# Mutations in a minibinder against a *Ruminococcus albus* head-tail adaptor protein

Target, the head-tail adaptor protein: MIDIATLNQRIEIQQLTSDKDDRGNPEQVWTTICKRWASANVTGTAFYDARQELVKAQVEFVMRYNKQLAMIDTTKYRIIWKGDIYHILFVDNYKGLNEQLNITAVCFDQNNSLK

Starting binder, 76 residues: HRELRYTPNQRRQMMRRLAAAAEDPREFREVAGGLLFQVVQAAGPRSPQARRMRRAYEEASHEELKRYLRDFLRRQ

Modelled complex:
């Protein structure tokens, strides 16, 4: 059973959706679809590669189970937390119990802030 | 040495993620870096699995890296 007292971080879940620009042309945009309380457990800190491409952080976000989020196509969703973009690697239904989701995500380089 | 082991669900999600990034070498390397990080955490930085993947990540061409990671995930 998840300890809800630990869900002390506010995260945004964004979905990549189709929209139109000012001229009516198709474009894809990130739209916030919901906000959730989660714990954010930093599971890894930045490592440097020889080409200066840097994973800034890996975070495991833990939240209450949500059927919609459990079944997402992770290529179409991302997390915003503390102003940084976290790219979702996978979503796990913890032990298959429909009680807790563990979402593993990575933040790349300092330029992933929302602009 | 321990090795990274994904569940079938994790493997499917990661394969989908890499495939979606495959046409943009920069985006692909970001996702691949996340996978390398997972391997390092699971197997240790000095493990054979981590050393081979780091070498591919650092030295392979984009097409070689794509092939390497696809084969890696199929073996999970």
């Amino acid at each position: 059973m998840i300890d809800i007292a630990t869900l002390n971080q506010r995260i945004e879940i964004q979905q990549l959706t189709s929209d139109k620009d000012d001229r009516g042309n198709p474009e894809q945009v990130w739209t916030t679809i919901c906000k959730r309380w989660a714990s954010a457990n930093v599971t890894g800190t930045a490592f440097y590669d020889a080409r200066q491409e840097l994973v800034k952080a890996q975070v495991e976000f833990v939240m209450r189970y949500n059927k919609q989020l459990a079944m997402i196509d992770t290529t179409k969703y991302r997390i915003i937390w503390k102003g940084d973009i976290y790219h979702i690697l996978f979503v796990d239904n913890y032990k298959g119990l429909n009680e807790q989701l563990n979402i593993t995500a990575v933040c790349f380089d300092q330029n992933n802030s929302l602009k | 040495h321990r090795e990274l082991r994904y569940t079938p669900n994790q493997r499917r999600q990661m394969m989908r993620r890499l495939a979606a990034a495959a046409e943009d070498p920069r985006e692909f390397r970001e996702v691949a870096g996340g996978l390398l990080f997972q391997v390092v955490q699971a197997a240790g930085p000095r493990s054979p699995q981590a050393r081979r993947m780091r070498r591919a990540y650092e030295e392979a061409s984009h097409e070689e890296l794509k092939r390497y990671l696809r084969d890696f995930l199929r073996r999970q």

The site spans several target strands and adjoining loops. Binder helix 1 lies against target Thr75 and the strand from Ile88 to Asp92. Helix 2 meets target Phe47, Gln58 and Phe108, and helix 3 reaches target Asp49 and Glu53. Below, residues belong to the binder unless assigned to the target.

All structures and outcomes are computed, and none has been confirmed by experiment.

## 1. Arg29Ser/Arg54Tyr

According to the prediction, Arg29Ser/Arg54Tyr makes the binder worse at holding the target. Arg29 in helix 2 forms salt bridges with target Asp49 and Glu53, whereas serine makes no lasting contact. Position 54 in helix 3 only grazes the target either way. The lost charge pairing is a plausible cause, though it is not isolated.

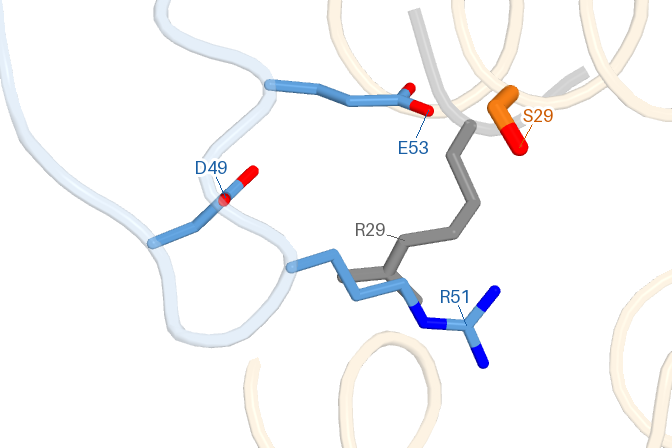
Arg29Ser beside target Asp49, Arg51 and Glu53, with the old side chain gray, the new one orange and target residues blue. The close-ups each come from a single predicted structure, whose polar contacts are dashed; only those that persist from model to model count as bonds in the text.

## 2. Gln13Glu/Gln38Arg

Against the best design so far, still the starting one, Gln13Glu/Gln38Arg loses heavily on predicted affinity. Both glutamines rest on target Phe90, with Gln13 hydrogen-bonding to the target Val91 backbone and Gln38 to target Gln58. The mutant cannot be placed reliably, and either new charge could be responsible.

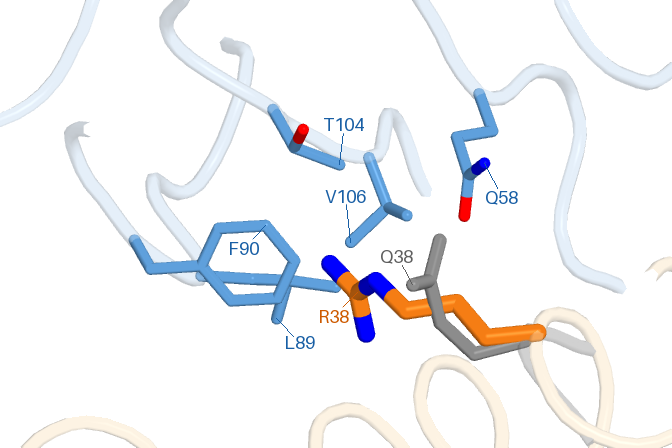
Gln38Arg, overlaid on the earlier pose, near target Gln58, Leu89 and Phe90.

## 3. Gln10Glu/Arg29Gln

As a result of Gln10Glu/Arg29Gln, much of the computed affinity is lost. Gln10 in helix 1 hydrogen-bonds to target Asp92, which might repel a glutamate, and Gln29 lacks the charge for the Arg29 salt bridges. No dependable pose emerges to test either explanation.

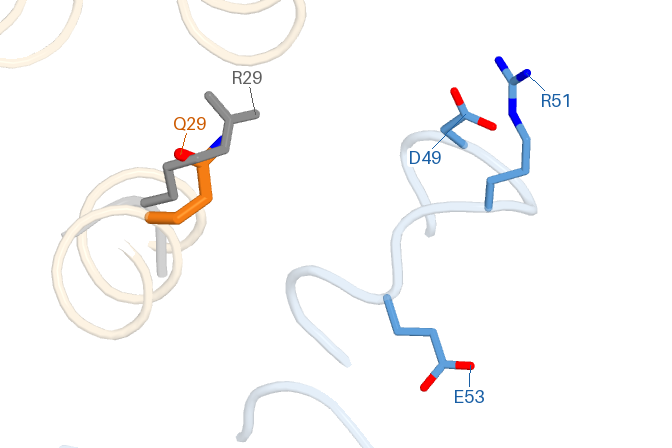
Arg29Gln beside target Asp49, Arg51 and Glu53.

## 4. Gly33Leu/Glu58Asp

Gly33Leu/Glu58Asp is predicted to improve the binder's hold, and both mutations are carried forward. Gly33 in helix 2 only brushes target Val55, while leucine packs against target Leu54, Val55 and Phe108. In helix 3, position 58 goes from marginal contact to no stable contact. Covering the hydrophobic patch may explain the gain, but neither mutation is tested alone.

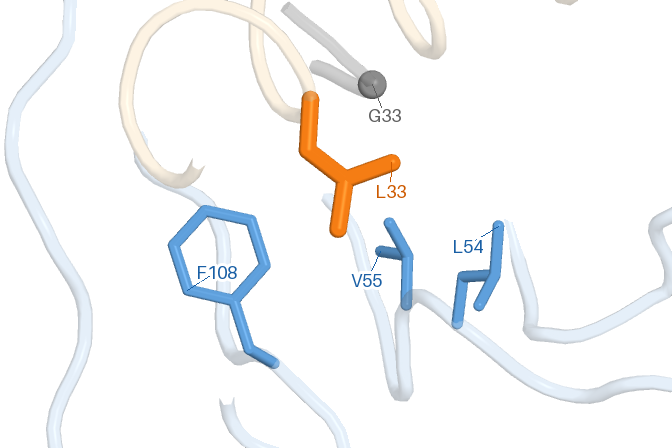
Gly33Leu with target Leu54, Val55 and Phe108.

## 5. Gln10Arg

Against the best design so far, Gln10Arg roughly ties on modelled affinity and is not kept. The hydrogen bond to target Asp92 becomes a salt bridge. Meanwhile Met14 loses its packing against target Leu89, and Gln41 against target Gly44, which may offset that benefit.

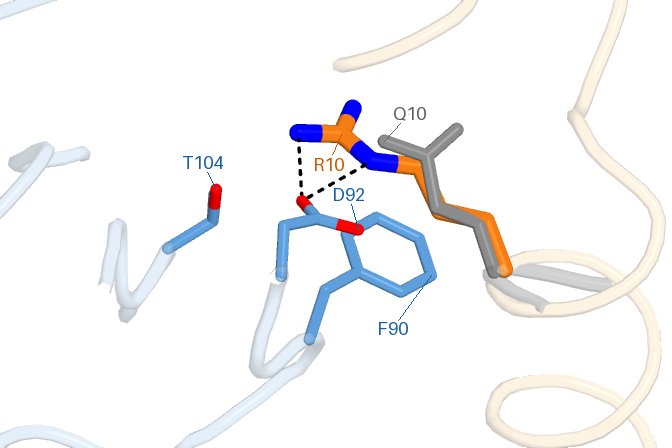
Gln10Arg with target Phe90, Asp92 and Thr104.

## 6. Tyr6Val

With Tyr6Val, predicted affinity falls steeply. Tyr6, in the loop before helix 1, leans on target Phe90, and the mutant has no well-defined binding mode. The short, branched valine probably cannot replace the contact between aromatic rings.

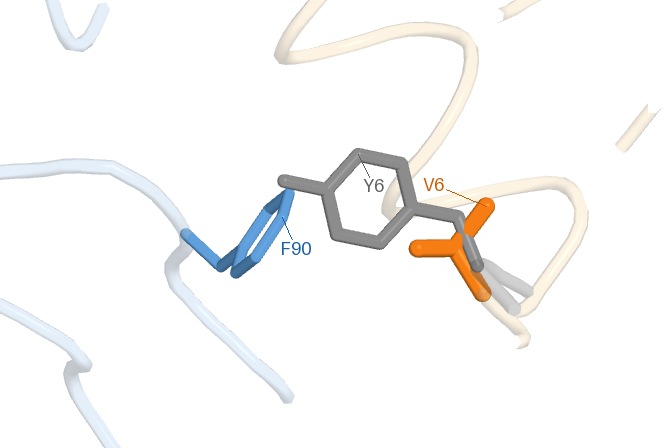
Tyr6Val beside target Phe90.

## 7. Arg17Glu/Arg54His

In the prediction, Arg17Glu/Arg54His leaves the binder far worse at holding the target. Arg17 in helix 1 hydrogen-bonds to the backbone of target Thr74 and Ile88, while Arg54 rests against target Tyr48. Glutamate cannot donate such bonds, but the mutant's placement is uncertain and His54 may also contribute.

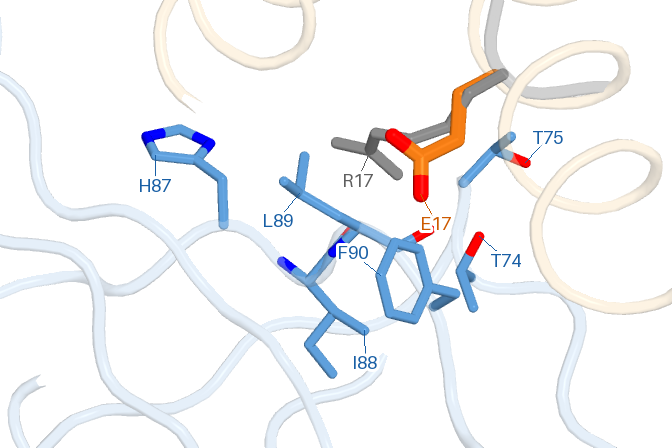
Arg17Glu, overlaid on the earlier pose, near target Thr74, Thr75, Ile88 and Leu89.

## 8. Gln13Ala

Gln13Ala loses to the best design so far by a wide margin in computed affinity. Alanine gives up the hydrogen bond to the target Val91 backbone and scarcely reaches target Phe90. Asn9 and Arg17 also lose bonds to the target backbone, suggesting that Gln13 helps seat helix 1 as a whole.

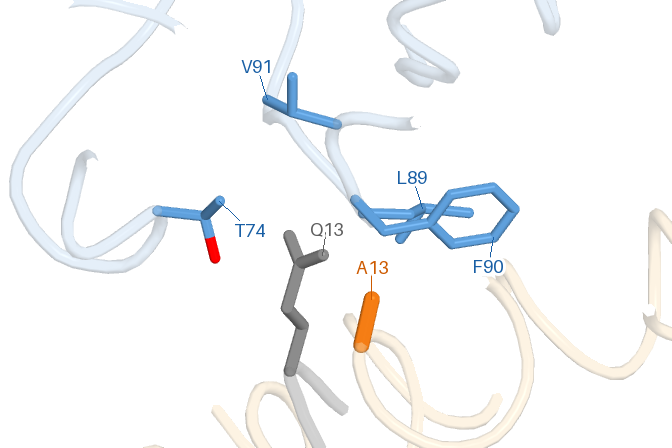
Gln13Ala with target Leu89, Phe90 and Val91.

## 9. Gly34Ala

As a result of Gly34Ala, predicted affinity is gained, and the mutation is retained. Glycine at this helix 2 position hardly meets the target, whereas alanine packs against target Leu89 and Val106. The methyl group probably fills a small hydrophobic gap and may also steady the helix.

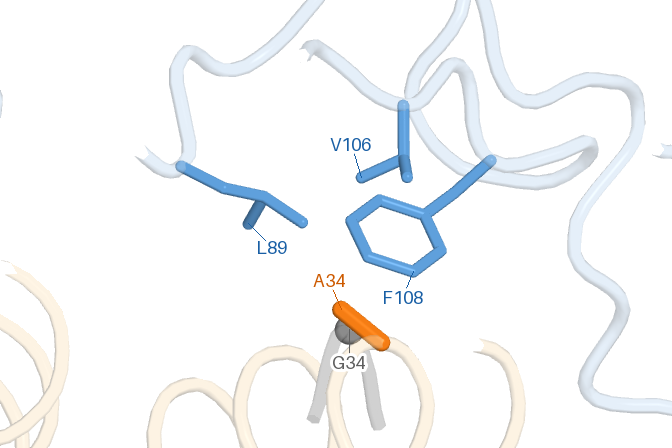
Gly34Ala with target Leu89, Val106 and Phe108.

## 10. Arg17Asp

Arg17Asp is expected to weaken the binder's hold greatly. Arginine bonds to the backbone of target Thr74 and Ile88 and lies along target Thr75 and Leu89, while the mutant finds no reliable placement. This single mutation, consistent with mutant 7, suggests that a long hydrogen-bond donor suits the position and an acid does not.

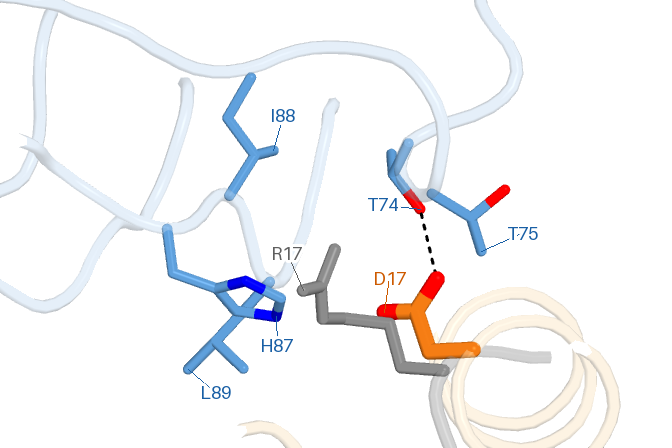
Arg17Asp near target Thr74, Thr75, Ile88 and Leu89.

## 11. Tyr57Phe/Asp58Glu

Tyr57Phe/Asp58Glu comes out about level with the best design so far on predicted affinity and is not adopted. Without its hydroxyl, residue 57 loses hydrogen bonds to target Asp49 and Glu53. The backbone of residue 58 also loses its bond to target Arg51. These helix 3 contacts appear to contribute little overall.

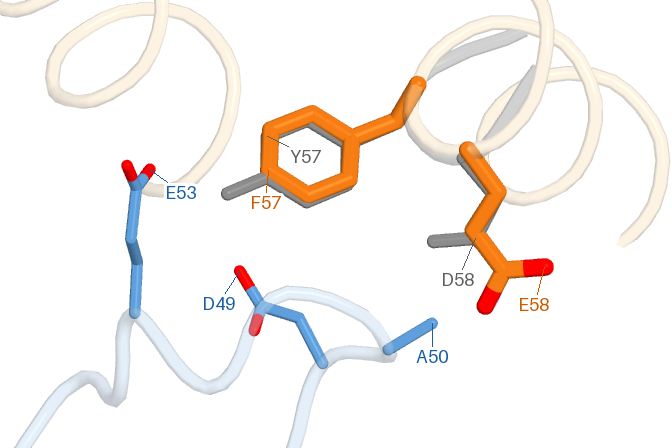
Tyr57Phe/Asp58Glu near target Asp49, Ala50 and Glu53.

## 12. Leu33Phe/Gln38Tyr

Leu33Phe/Gln38Tyr brings a large loss of modelled affinity. Phe33 keeps contact with target Phe47 and Val55 and reaches target Tyr48, but leaves target Glu53, Leu54 and Phe108. Tyr38 packs against target Gln58 without the former hydrogen bond. Either ring may fit poorly beneath helix 2.

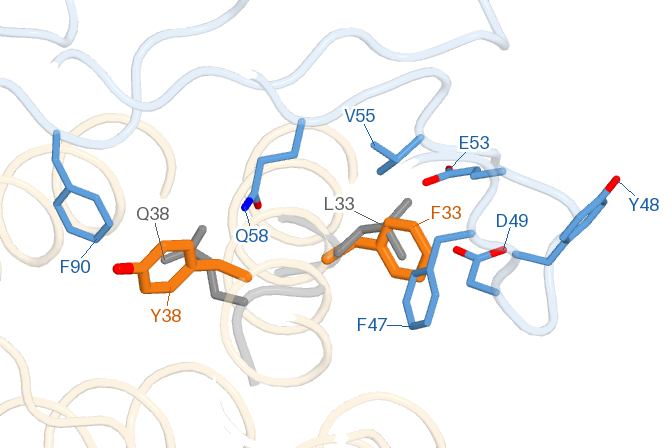
Leu33Phe/Gln38Tyr with target Phe47, Tyr48, Val55, Gln58 and Phe90.

## 13. Gln10Arg

According to the prediction, Gln10Arg now makes the binder better at holding the target, and it is carried forward. Arginine again turns the hydrogen bond with target Asp92 into a salt bridge, and this time Asn9 also bonds to that aspartate. Only Ala34 distinguishes this mutant from mutant 5, so the benefit may depend on how helix 2 is seated.

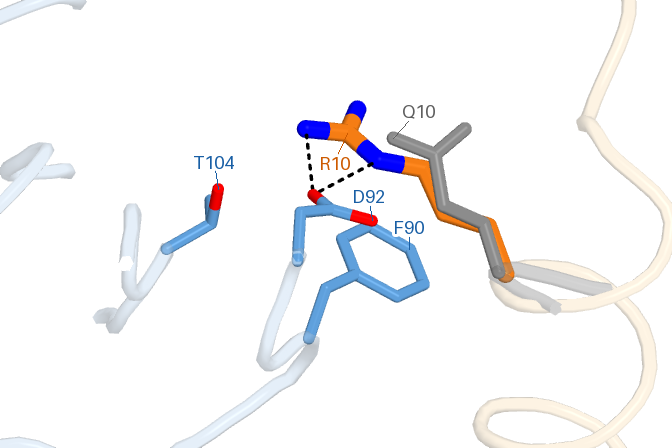
Gln10Arg beside target Phe90, Asp92 and Thr104.

## 14. Arg10Met

Against the best design so far, Arg10Met loses badly on computed affinity. Methionine still lies against target Phe90 and Asp92, but the salt bridge disappears, as do the bonds from Asn9 to target Val91 and Asp92. Packing alone seems insufficient here.

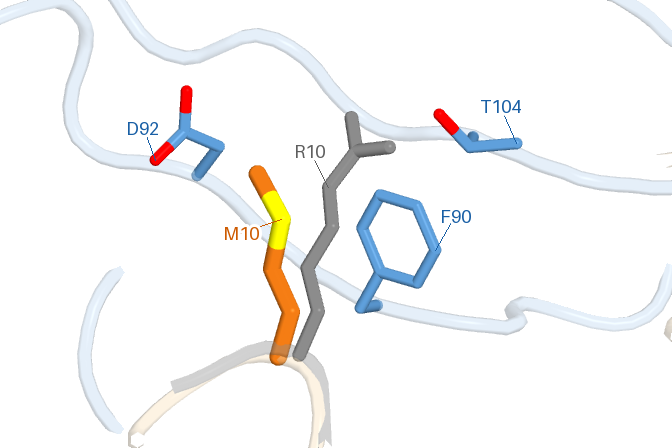
Arg10Met with target Phe90, Asp92 and Thr104.

## 15. Ala34Gln

As a result of Ala34Gln, predicted affinity is lost. Glutamine extends the contact from target Leu89 to target Val106 and Phe108, but neighbouring Leu33 parts from target Leu54. A larger polar side chain may crowd this hydrophobic space despite touching more of it.

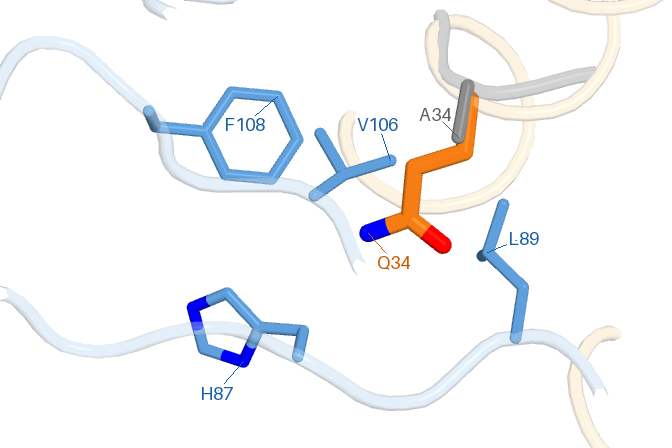
Ala34Gln with target Leu89, Val106 and Phe108.

## 16. Arg10Thr/Glu30Ile

Arg10Thr/Glu30Ile is predicted to make the binder's hold far worse. Thr10 keeps target Phe90 but no longer reaches target Asp92, and Asn9 again loses its hydrogen bonds. Ile30 in helix 2 rests on target Phe108, as glutamate does. The resemblance to mutant 14 points to position 10 without excluding an effect of Ile30.

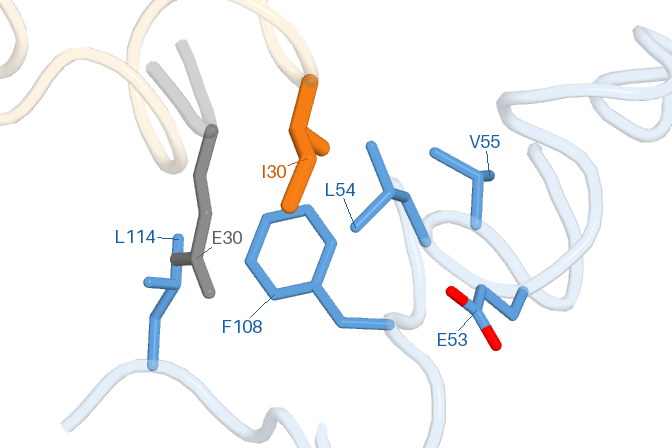
Glu30Ile near target Leu54, Val55 and Phe108.

## 17. Gln38Tyr

Gln38Tyr falls far behind the best design so far on modelled affinity. Tyrosine trades the hydrogen bond with target Gln58 for packing against target Phe90. Tyr6 loses its own contact with that ring, Ala34 leaves target Leu89, and Gln41 loses its bond to the target Thr43 backbone. The added bulk probably disturbs the surrounding interface, and may do so in mutant 12 too.

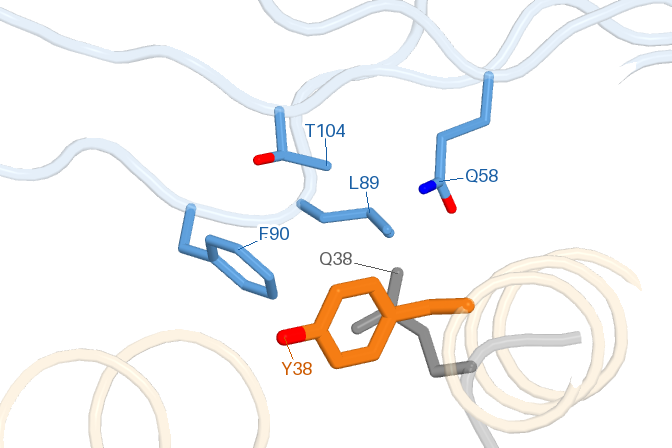
Gln38Tyr with target Gln58, Leu89, Phe90 and Thr104.

## The resulting design and what the target favors

The best design overall carries Gln10Arg/Gly33Leu/Gly34Ala/Glu58Asp and is predicted to bind far better than the starting binder.

Final sequence: HRELRYTPNRRRQMMRRLAAAAEDPREFREVALALLFQVVQAAGPRSPQARRMRRAYDEASHEELKRYLRDFLRRQ

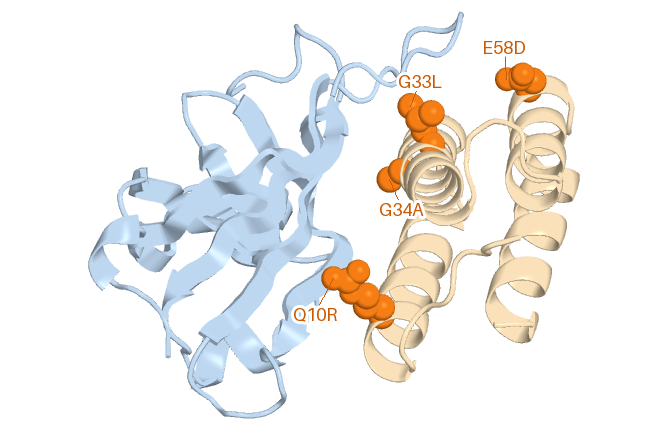
The whole final complex, with the target pale blue, the binder pale orange and side chains that differ from the start as orange spheres.

Along helix 1, the predictions favor polar side chains that both pack and donate hydrogen bonds. Gln13 and Arg17 engage the target backbone, while Arg10 pairs with target Asp92, an advantage seen once Ala34 is present. In the preceding loop, aromatic Tyr6 is preferred to valine against target Phe90.

Along helix 2, they favor closely matched sizes: alanine at 34 against target Leu89, and glutamine at 38 bonded to target Gln58. Leucine at 33 appears to suit the hydrophobic patch of target Leu54, Val55 and Phe108, although its effect is never isolated. The polar contacts of positions 57 and 58 seem more dispensable.

The predictions argue against an acid at 17, truncation at 6 or 13, loss of the polar link from position 10 to target Asp92, and added bulk at 34 or 38.